The starting design is a 118-residue nanobody directed at a bacterial DUF2442 domain-containing protein. All structures and binding effects described here are computed, and none has been measured.

Target: MIPKVIEIKPLEGYRLWLRFHDGTSGTVDLSAELWGPMFEPLKDKNLFAQATIDPELETVTWPNGADLAPEFLYQQTVQS

Starting design: EVQLQESGGGLVQAGGSLRLSCAASGSISDIYVMGWYRQAPGKQREVVAVIVDNGRTFYVDSVKGRFTISRDNAKNTVYLQMNSLKPEDTAVYYCNVVLRSRRREAEWGKGTLVTVSS

The two are predicted to dock like this:
């Protein structure tokens, strides 16, 4: 079972509010994930705020091609 | 293993233009993202522009409207057209590639120096 992200709201402090297919929702802090060539550019708050839902992957993506596993986001959401 | 060959750097007056090229070869079966980064003396390496295999692009704000990234997927080559160059664009420019199978890592070129004189 792969979780599906259905709603996203970028927040300050490198955080996203997310809602999943099963109604689970919450805030994830991504500040520790901003490393490596695809994710370090997201330290630019303007780029970070452009997070959207990729309709094919049904998860978070950014304009530079960075994306995150929906299972990871779901785990972070339920643990928050 | 992936090899990257950069070219096109040099000395140019402010307001001038340069075009950088970077060709990838070797084990390159699934290049996902190609990009240009730069490092000025005493500063950390920063992203300049990236292009995804579906054509999406990203630019850092300081170069928007002046720089254009493009790629030729058949040649596995990425280009950076740099117009309206400013002295603050002076840096060593590195290309990189990110493979779809290893998206937390990149293969880096050796860099090409761009110097913009005032």
């Amino acid at each position: 079972m792969i979780p599906k992200v259905i709603e996203i709201k970028p927040l300050e402090g490198y955080r996203l509010w997310l809602r999943f297919h099963d109604g689970t929702s919450g805030t994830v802090d991504l500040s520790a994930e901003l490393w490596g060539p695809m994710f370090e550019p997201l330290k630019d708050k303007n780029l970070f705020a452009q997070a959207t839902i990729d309709p094919e992957l049904e998860t978070v993506t950014w304009p530079n091609g960075a994306d995150l596993a929906p299972e990871f986001l779901y785990q972070q959401t339920v643990q928050s | 293993e992936v090899q990257l060959q950069e070219s096109g750097g040099g000395l140019v007056q402010a307001g001038g233009s340069l075009r950088l090229s970077c060709a990838a070869s070797g084990s390159i079966s699934d290049i996902y993202v190609m990009g240009w980064y730069r490092q000025a003396p005493g500063k950390q390496r920063e992203v300049v522009a990236v292009i995804v295999d579906n054509g999406r692009t990203f630019y850092v704000d300081s170069v928007k409207g002046r720089f254009t990234i493009s790629r030729d997927n058949a040649k596995n080559t990425v280009y950076l057209q740099m117009n309206s160059l400013k002295p603050e664009d002076t840096a060593v420019y590195y290309c990189n590639v990110v493979l779809r199978s290893r998206r937390r890592e990149a293969e880096w070129g050796k860099g090409t120096l761009v110097t913009v004189s005032s």

Residues are numbered sequentially along each chain, not by an antibody scheme. The nanobody sits mainly against two target loops, W35 to M38 and W62 to L68. From CDR3, R104 forms a salt bridge with target E33, hydrogen-bonds to the backbone of E33 and W35, and lies against W35 and F39. R103 pairs with target D67, while V98 and A106 rest on target M38 and P37, respectively.

In CDR1, Y32 hydrogen-bonds to the backbone of target G65, and V33 meets M38. In CDR2, V50 and F58 contact target N64, with F58 also reaching L47. Framework Y37 hydrogen-bonds to the backbone of target P37, V47 touches P41, and D61 lies near the like charge of target D44. Each trial is compared with the parent, the best design up to that point.

Were the binder to take on E105→I, the predicted result would be a loss of binding. In the parent, this CDR3 glutamate only grazes target P37, and the variant cannot be placed reliably on the target. So faint a contact does not explain the loss.

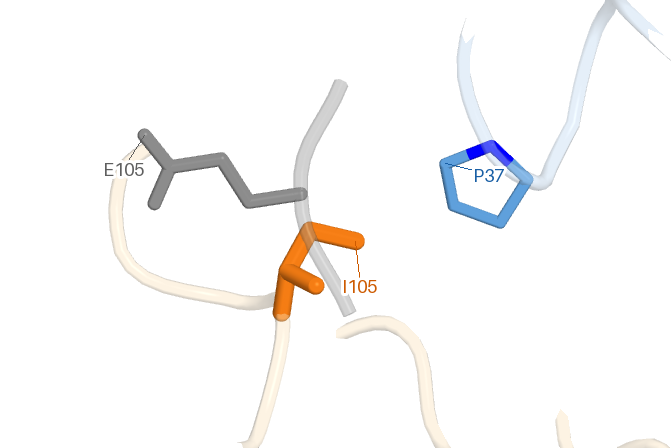
E105→I near target P37, overlaid on the parent's pose, with the old side chain gray, the new one orange and target residues blue. These views use one predicted model apiece and draw its polar contacts as dashes; the text goes by what most predictions agree on, which may be fewer bonds.

The computed effect of V50→T with E105→L is negative. The threonine puts a hydroxyl where CDR2 valine rested against target N64, and the leucine again makes position 105 hydrophobic. The binding mode becomes uncertain, and neither edit can be singled out.

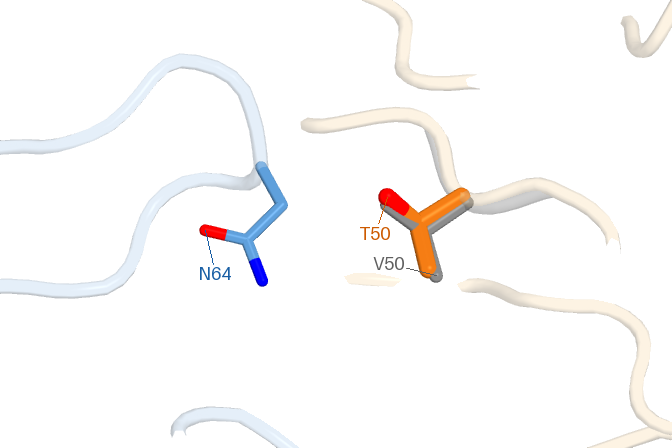
V50→T beside target N64, overlaid on the parent's pose.

As a result of Y32→R and R103→Y, predicted affinity decreases. The pair replaces both the tyrosine bonded to target G65 and the arginine paired with target D67. No dependable pose emerges, and either edit could be responsible.

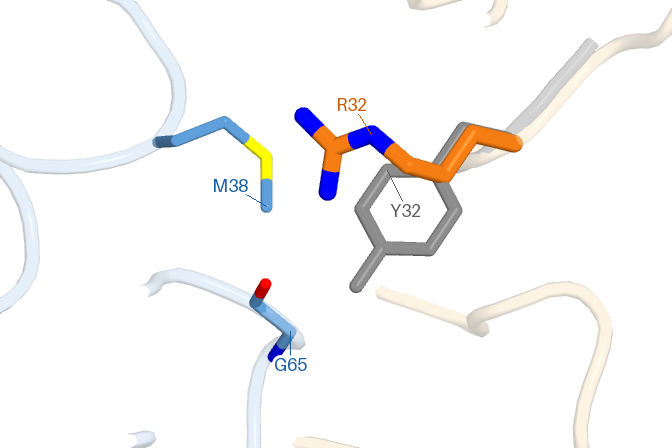
Y32→R with target M38 and G65, overlaid on the parent's pose.

Introduced into this binder, A106→R is a setback for modelled binding. The parent's alanine fits against target P37, whereas the variant has no well-defined placement. A long, charged side chain may be hard to accommodate against the proline ring.

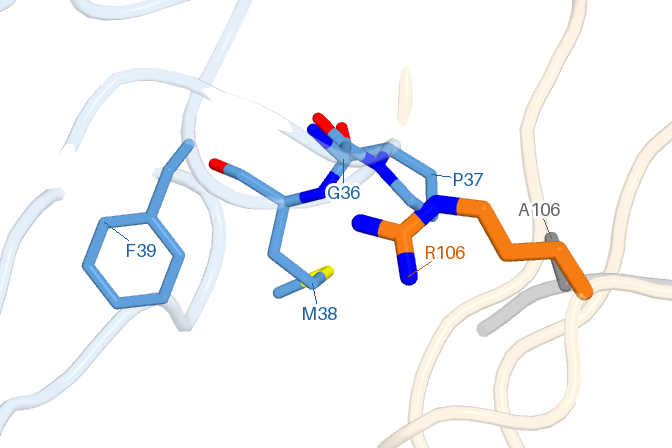
A106→R with target G36, P37, M38 and F39, overlaid on the parent's pose.

For the variant R103→I, predicted affinity is greatly increased relative to the parent. The salt bridge from position 103 to target D67 disappears, but binder R100 now forms one with the same aspartate. The isoleucine lightly brushes target M38, F39, G65, A66 and D67. A compact hydrophobic residue plausibly suits this largely nonpolar patch, with R100 supplying the charge. The edit is carried forward.

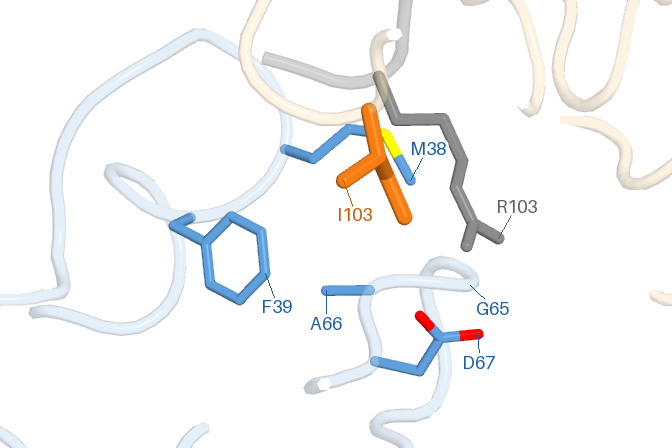
R103→I among target M38, F39, G65, A66 and D67.

With Y32→F, computed binding comes out weaker than for the parent. The ring still lies on target G65, but the hydrogen bond to its backbone is gone. The two side chains differ only by a hydroxyl, so that bond is the likely source of tyrosine's advantage.

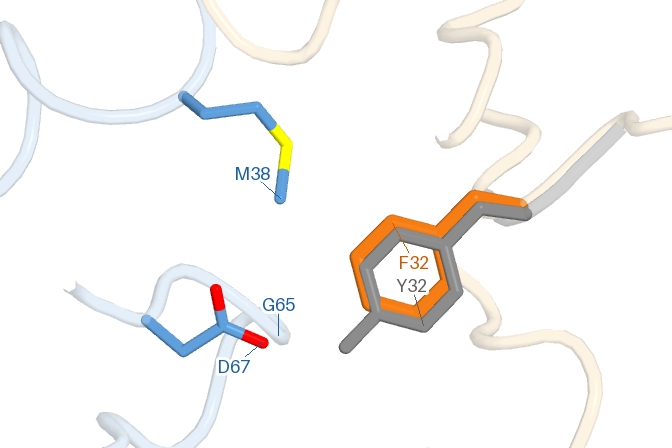
Y32→F with target M38, G65 and D67.

Were the binder to adopt V33→I, the expected result would be a large loss of binding. The valine sits against target M38, and adding a single methylene leaves the complex without a reliable arrangement. This suggests a close fit with little spare room.

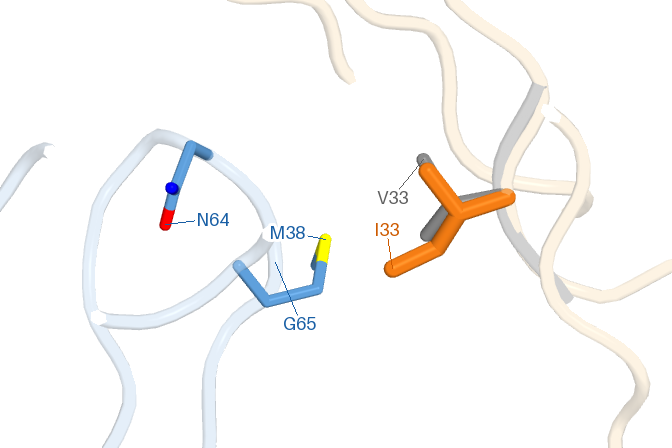
V33→I with target M38, N64 and G65, overlaid on the parent's pose.

The predicted effect of N54→D with F58→Y, both in CDR2, is positive. Position 54 has no persistent target contact before or after, and Y58 keeps the phenylalanine's contacts with target L47 and N64. The gains appear nearby, where binder V52 settles against target N64 and G65 and R56 hydrogen-bonds to target T61. CDR2 seems to seat more fully, although neither edit can be credited separately. Both are carried forward.

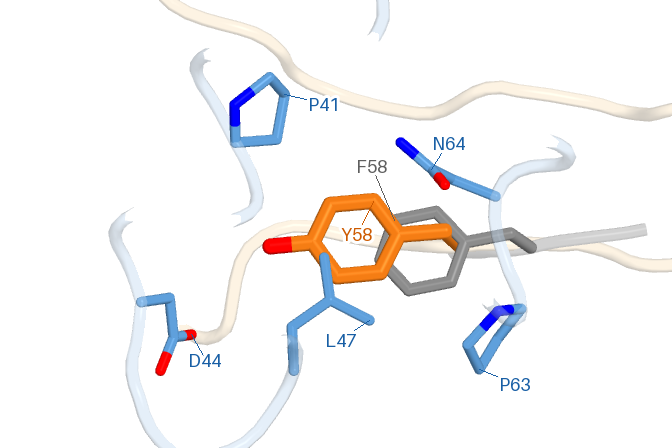
F58→Y with target P41, D44, L47, P63 and N64.

As a result of N96→S, modelled affinity increases. The asparagine, at the base of CDR3, makes only glancing contact with target P37, and the serine makes no lasting contact. Binder I103, however, now rests firmly on target A66. The benefit may be indirect, with the smaller residue letting CDR3 settle closer. The edit joins the parent.

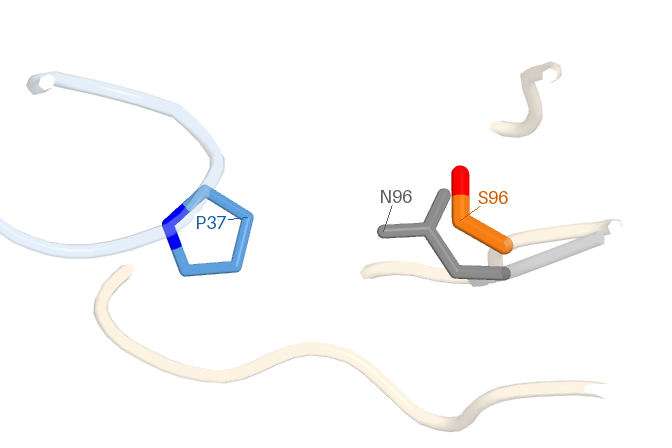
N96→S near target P37.

Introduced into this parent, R100→P is a predicted setback for binding. The salt bridge to target D67 is lost, and the proline does not engage the target. With isoleucine at 103, the binder probably relies on R100 to pair with this aspartate. Proline may also constrain the CDR3 backbone.

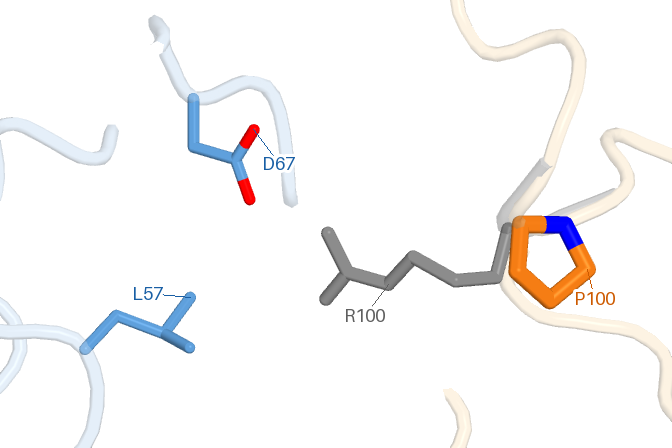
R100→P with target L57 and D67.

For the variant I103→W, computed affinity is sharply decreased relative to the parent. The tryptophan lies against target M38 and F39 instead of A66. Binder V98 gains contact with target P37, but framework Y37 and W108 lose their packing against it. The bulky ring appears to shift the binder's seating, so hydrophobicity alone does not seem to suffice at 103.

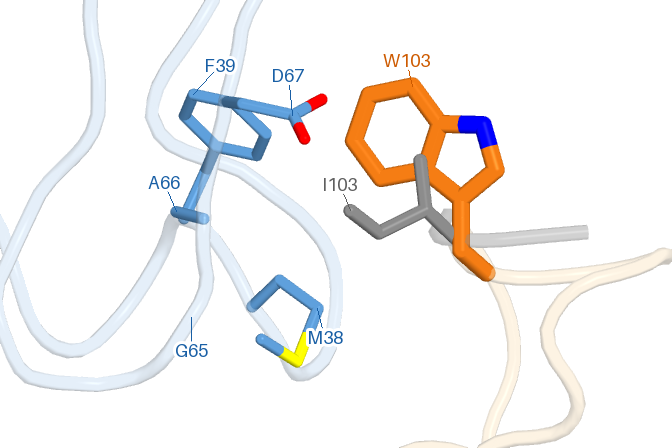
I103→W among target M38, F39, G65, A66 and D67.

With L99→N, predicted binding comes out about equal to the parent's. Neither side chain makes sustained contact with the target, which is consistent with this CDR3 position accepting a polar residue in place of a hydrophobic one. The parent is retained.

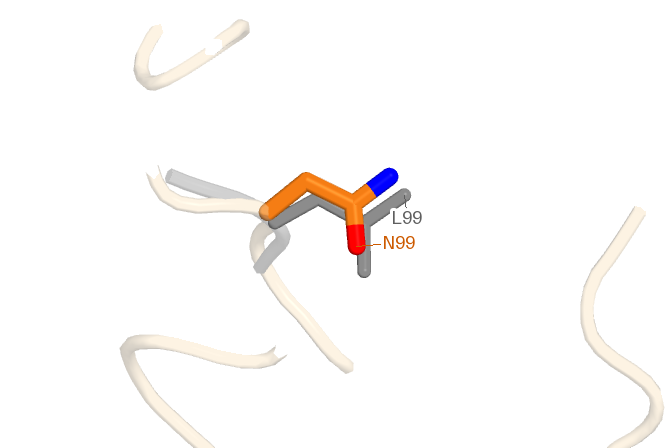
L99→N, with no target residue close enough to be drawn.

Were the binder to take on V52→F and R104→P, the modelled result would be a large loss of binding. A bulky ring replaces the valine against target N64 and G65, and proline cannot reproduce the arginine's salt bridge and hydrogen bonds around target E33 and W35. The variant has no trustworthy pose, and the loss cannot be divided between the edits.

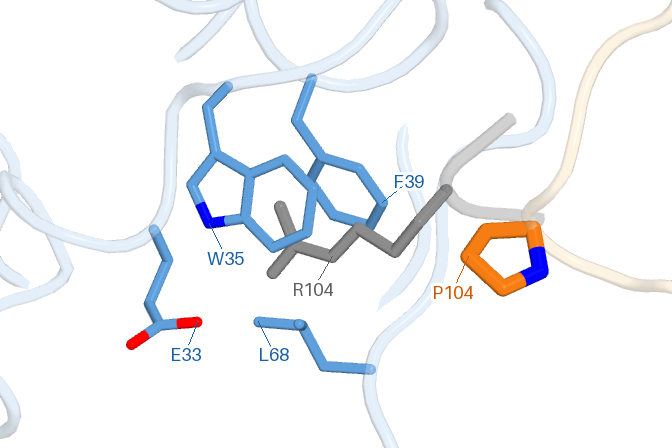
R104→P with target E33, W35, F39 and L68, overlaid on the parent's pose.

The expected effect of I28→T with L99→N is essentially neutral. Position 28 in CDR1, like position 99, stays out of regular contact with the target in both designs. Neither edit is carried forward.

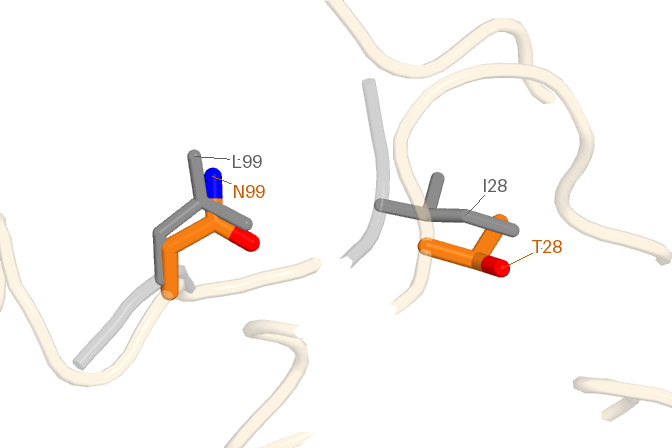
I28→T and L99→N, with no target residue close enough to be drawn.

As a result of I28→T alone, predicted affinity roughly holds. The threonine is no more engaged than the isoleucine, and the result argues against opposing effects having cancelled in the double edit. The parent stays.

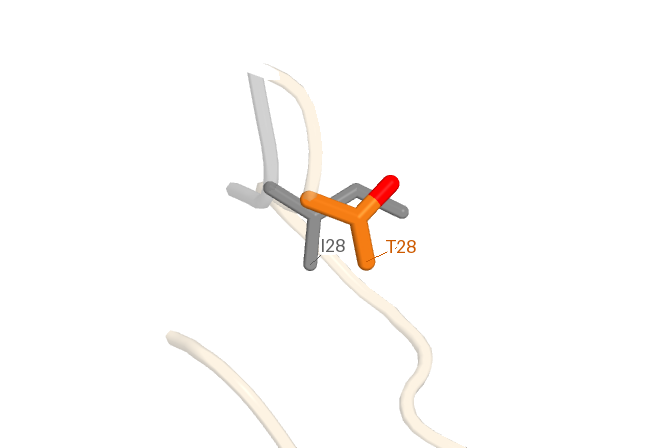
I28→T, with no target residue close enough to be drawn.

Introduced alone, R104→S is a major setback for computed binding, and the variant's position on the target becomes uncertain. Serine lacks the charge to pair with target E33 and the length to lie along W35 and F39. The result points to R104 as an anchor, and suggests that its removal could have sufficed for the loss with V52→F and R104→P.

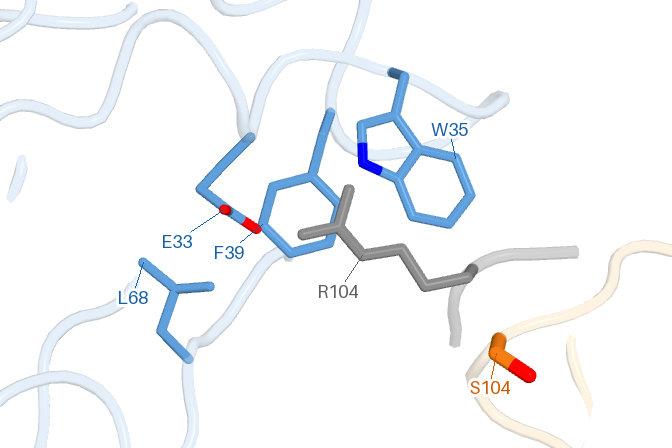
R104→S with target E33, W35, F39 and L68, overlaid on the parent's pose.

The best design overall carries N54→D, F58→Y, N96→S and R103→I. It is predicted to bind far better than the starting design, and its interface is modelled with confidence.

Final design: EVQLQESGGGLVQAGGSLRLSCAASGSISDIYVMGWYRQAPGKQREVVAVIVDDGRTYYVDSVKGRFTISRDNAKNTVYLQMNSLKPEDTAVYYCSVVLRSRIREAEWGKGTLVTVSS

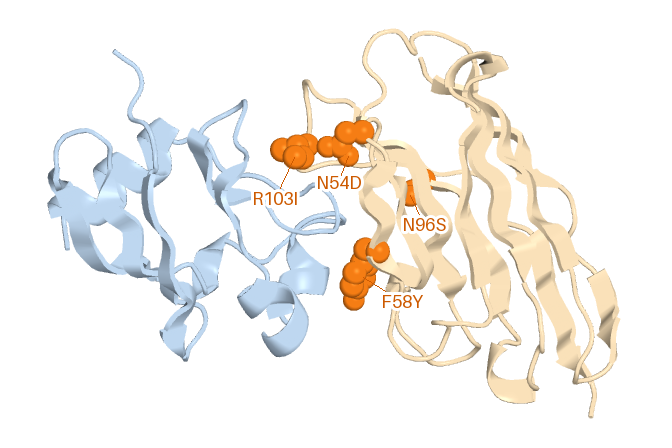
The whole final complex, with the target pale blue, the binder pale orange and side chains that differ from the start as orange spheres.

Against this target, the predictions favor a binder with arginine at 104 for target E33, W35 and F39, arginine at 100 for target D67, and tyrosine at 32 for the backbone of target G65. They favor compact side chains between these polar anchors: valine at 33 against target M38, alanine at 106 against P37, isoleucine at 103 against A66, and serine at 96. Framework Y37 and W108 complete the packing around target P37. In CDR2, the favored design places V50, V52 and Y58 around target N64 and R56 at T61, with D54 and Y58 supported only as a pair.

The predictions disfavor added bulk at binder positions 33 and 106, tryptophan at 103, isoleucine in place of E105, and removal of the polar anchors. Positions 28 and 99 tolerate the polar replacements tried, with no predicted gain.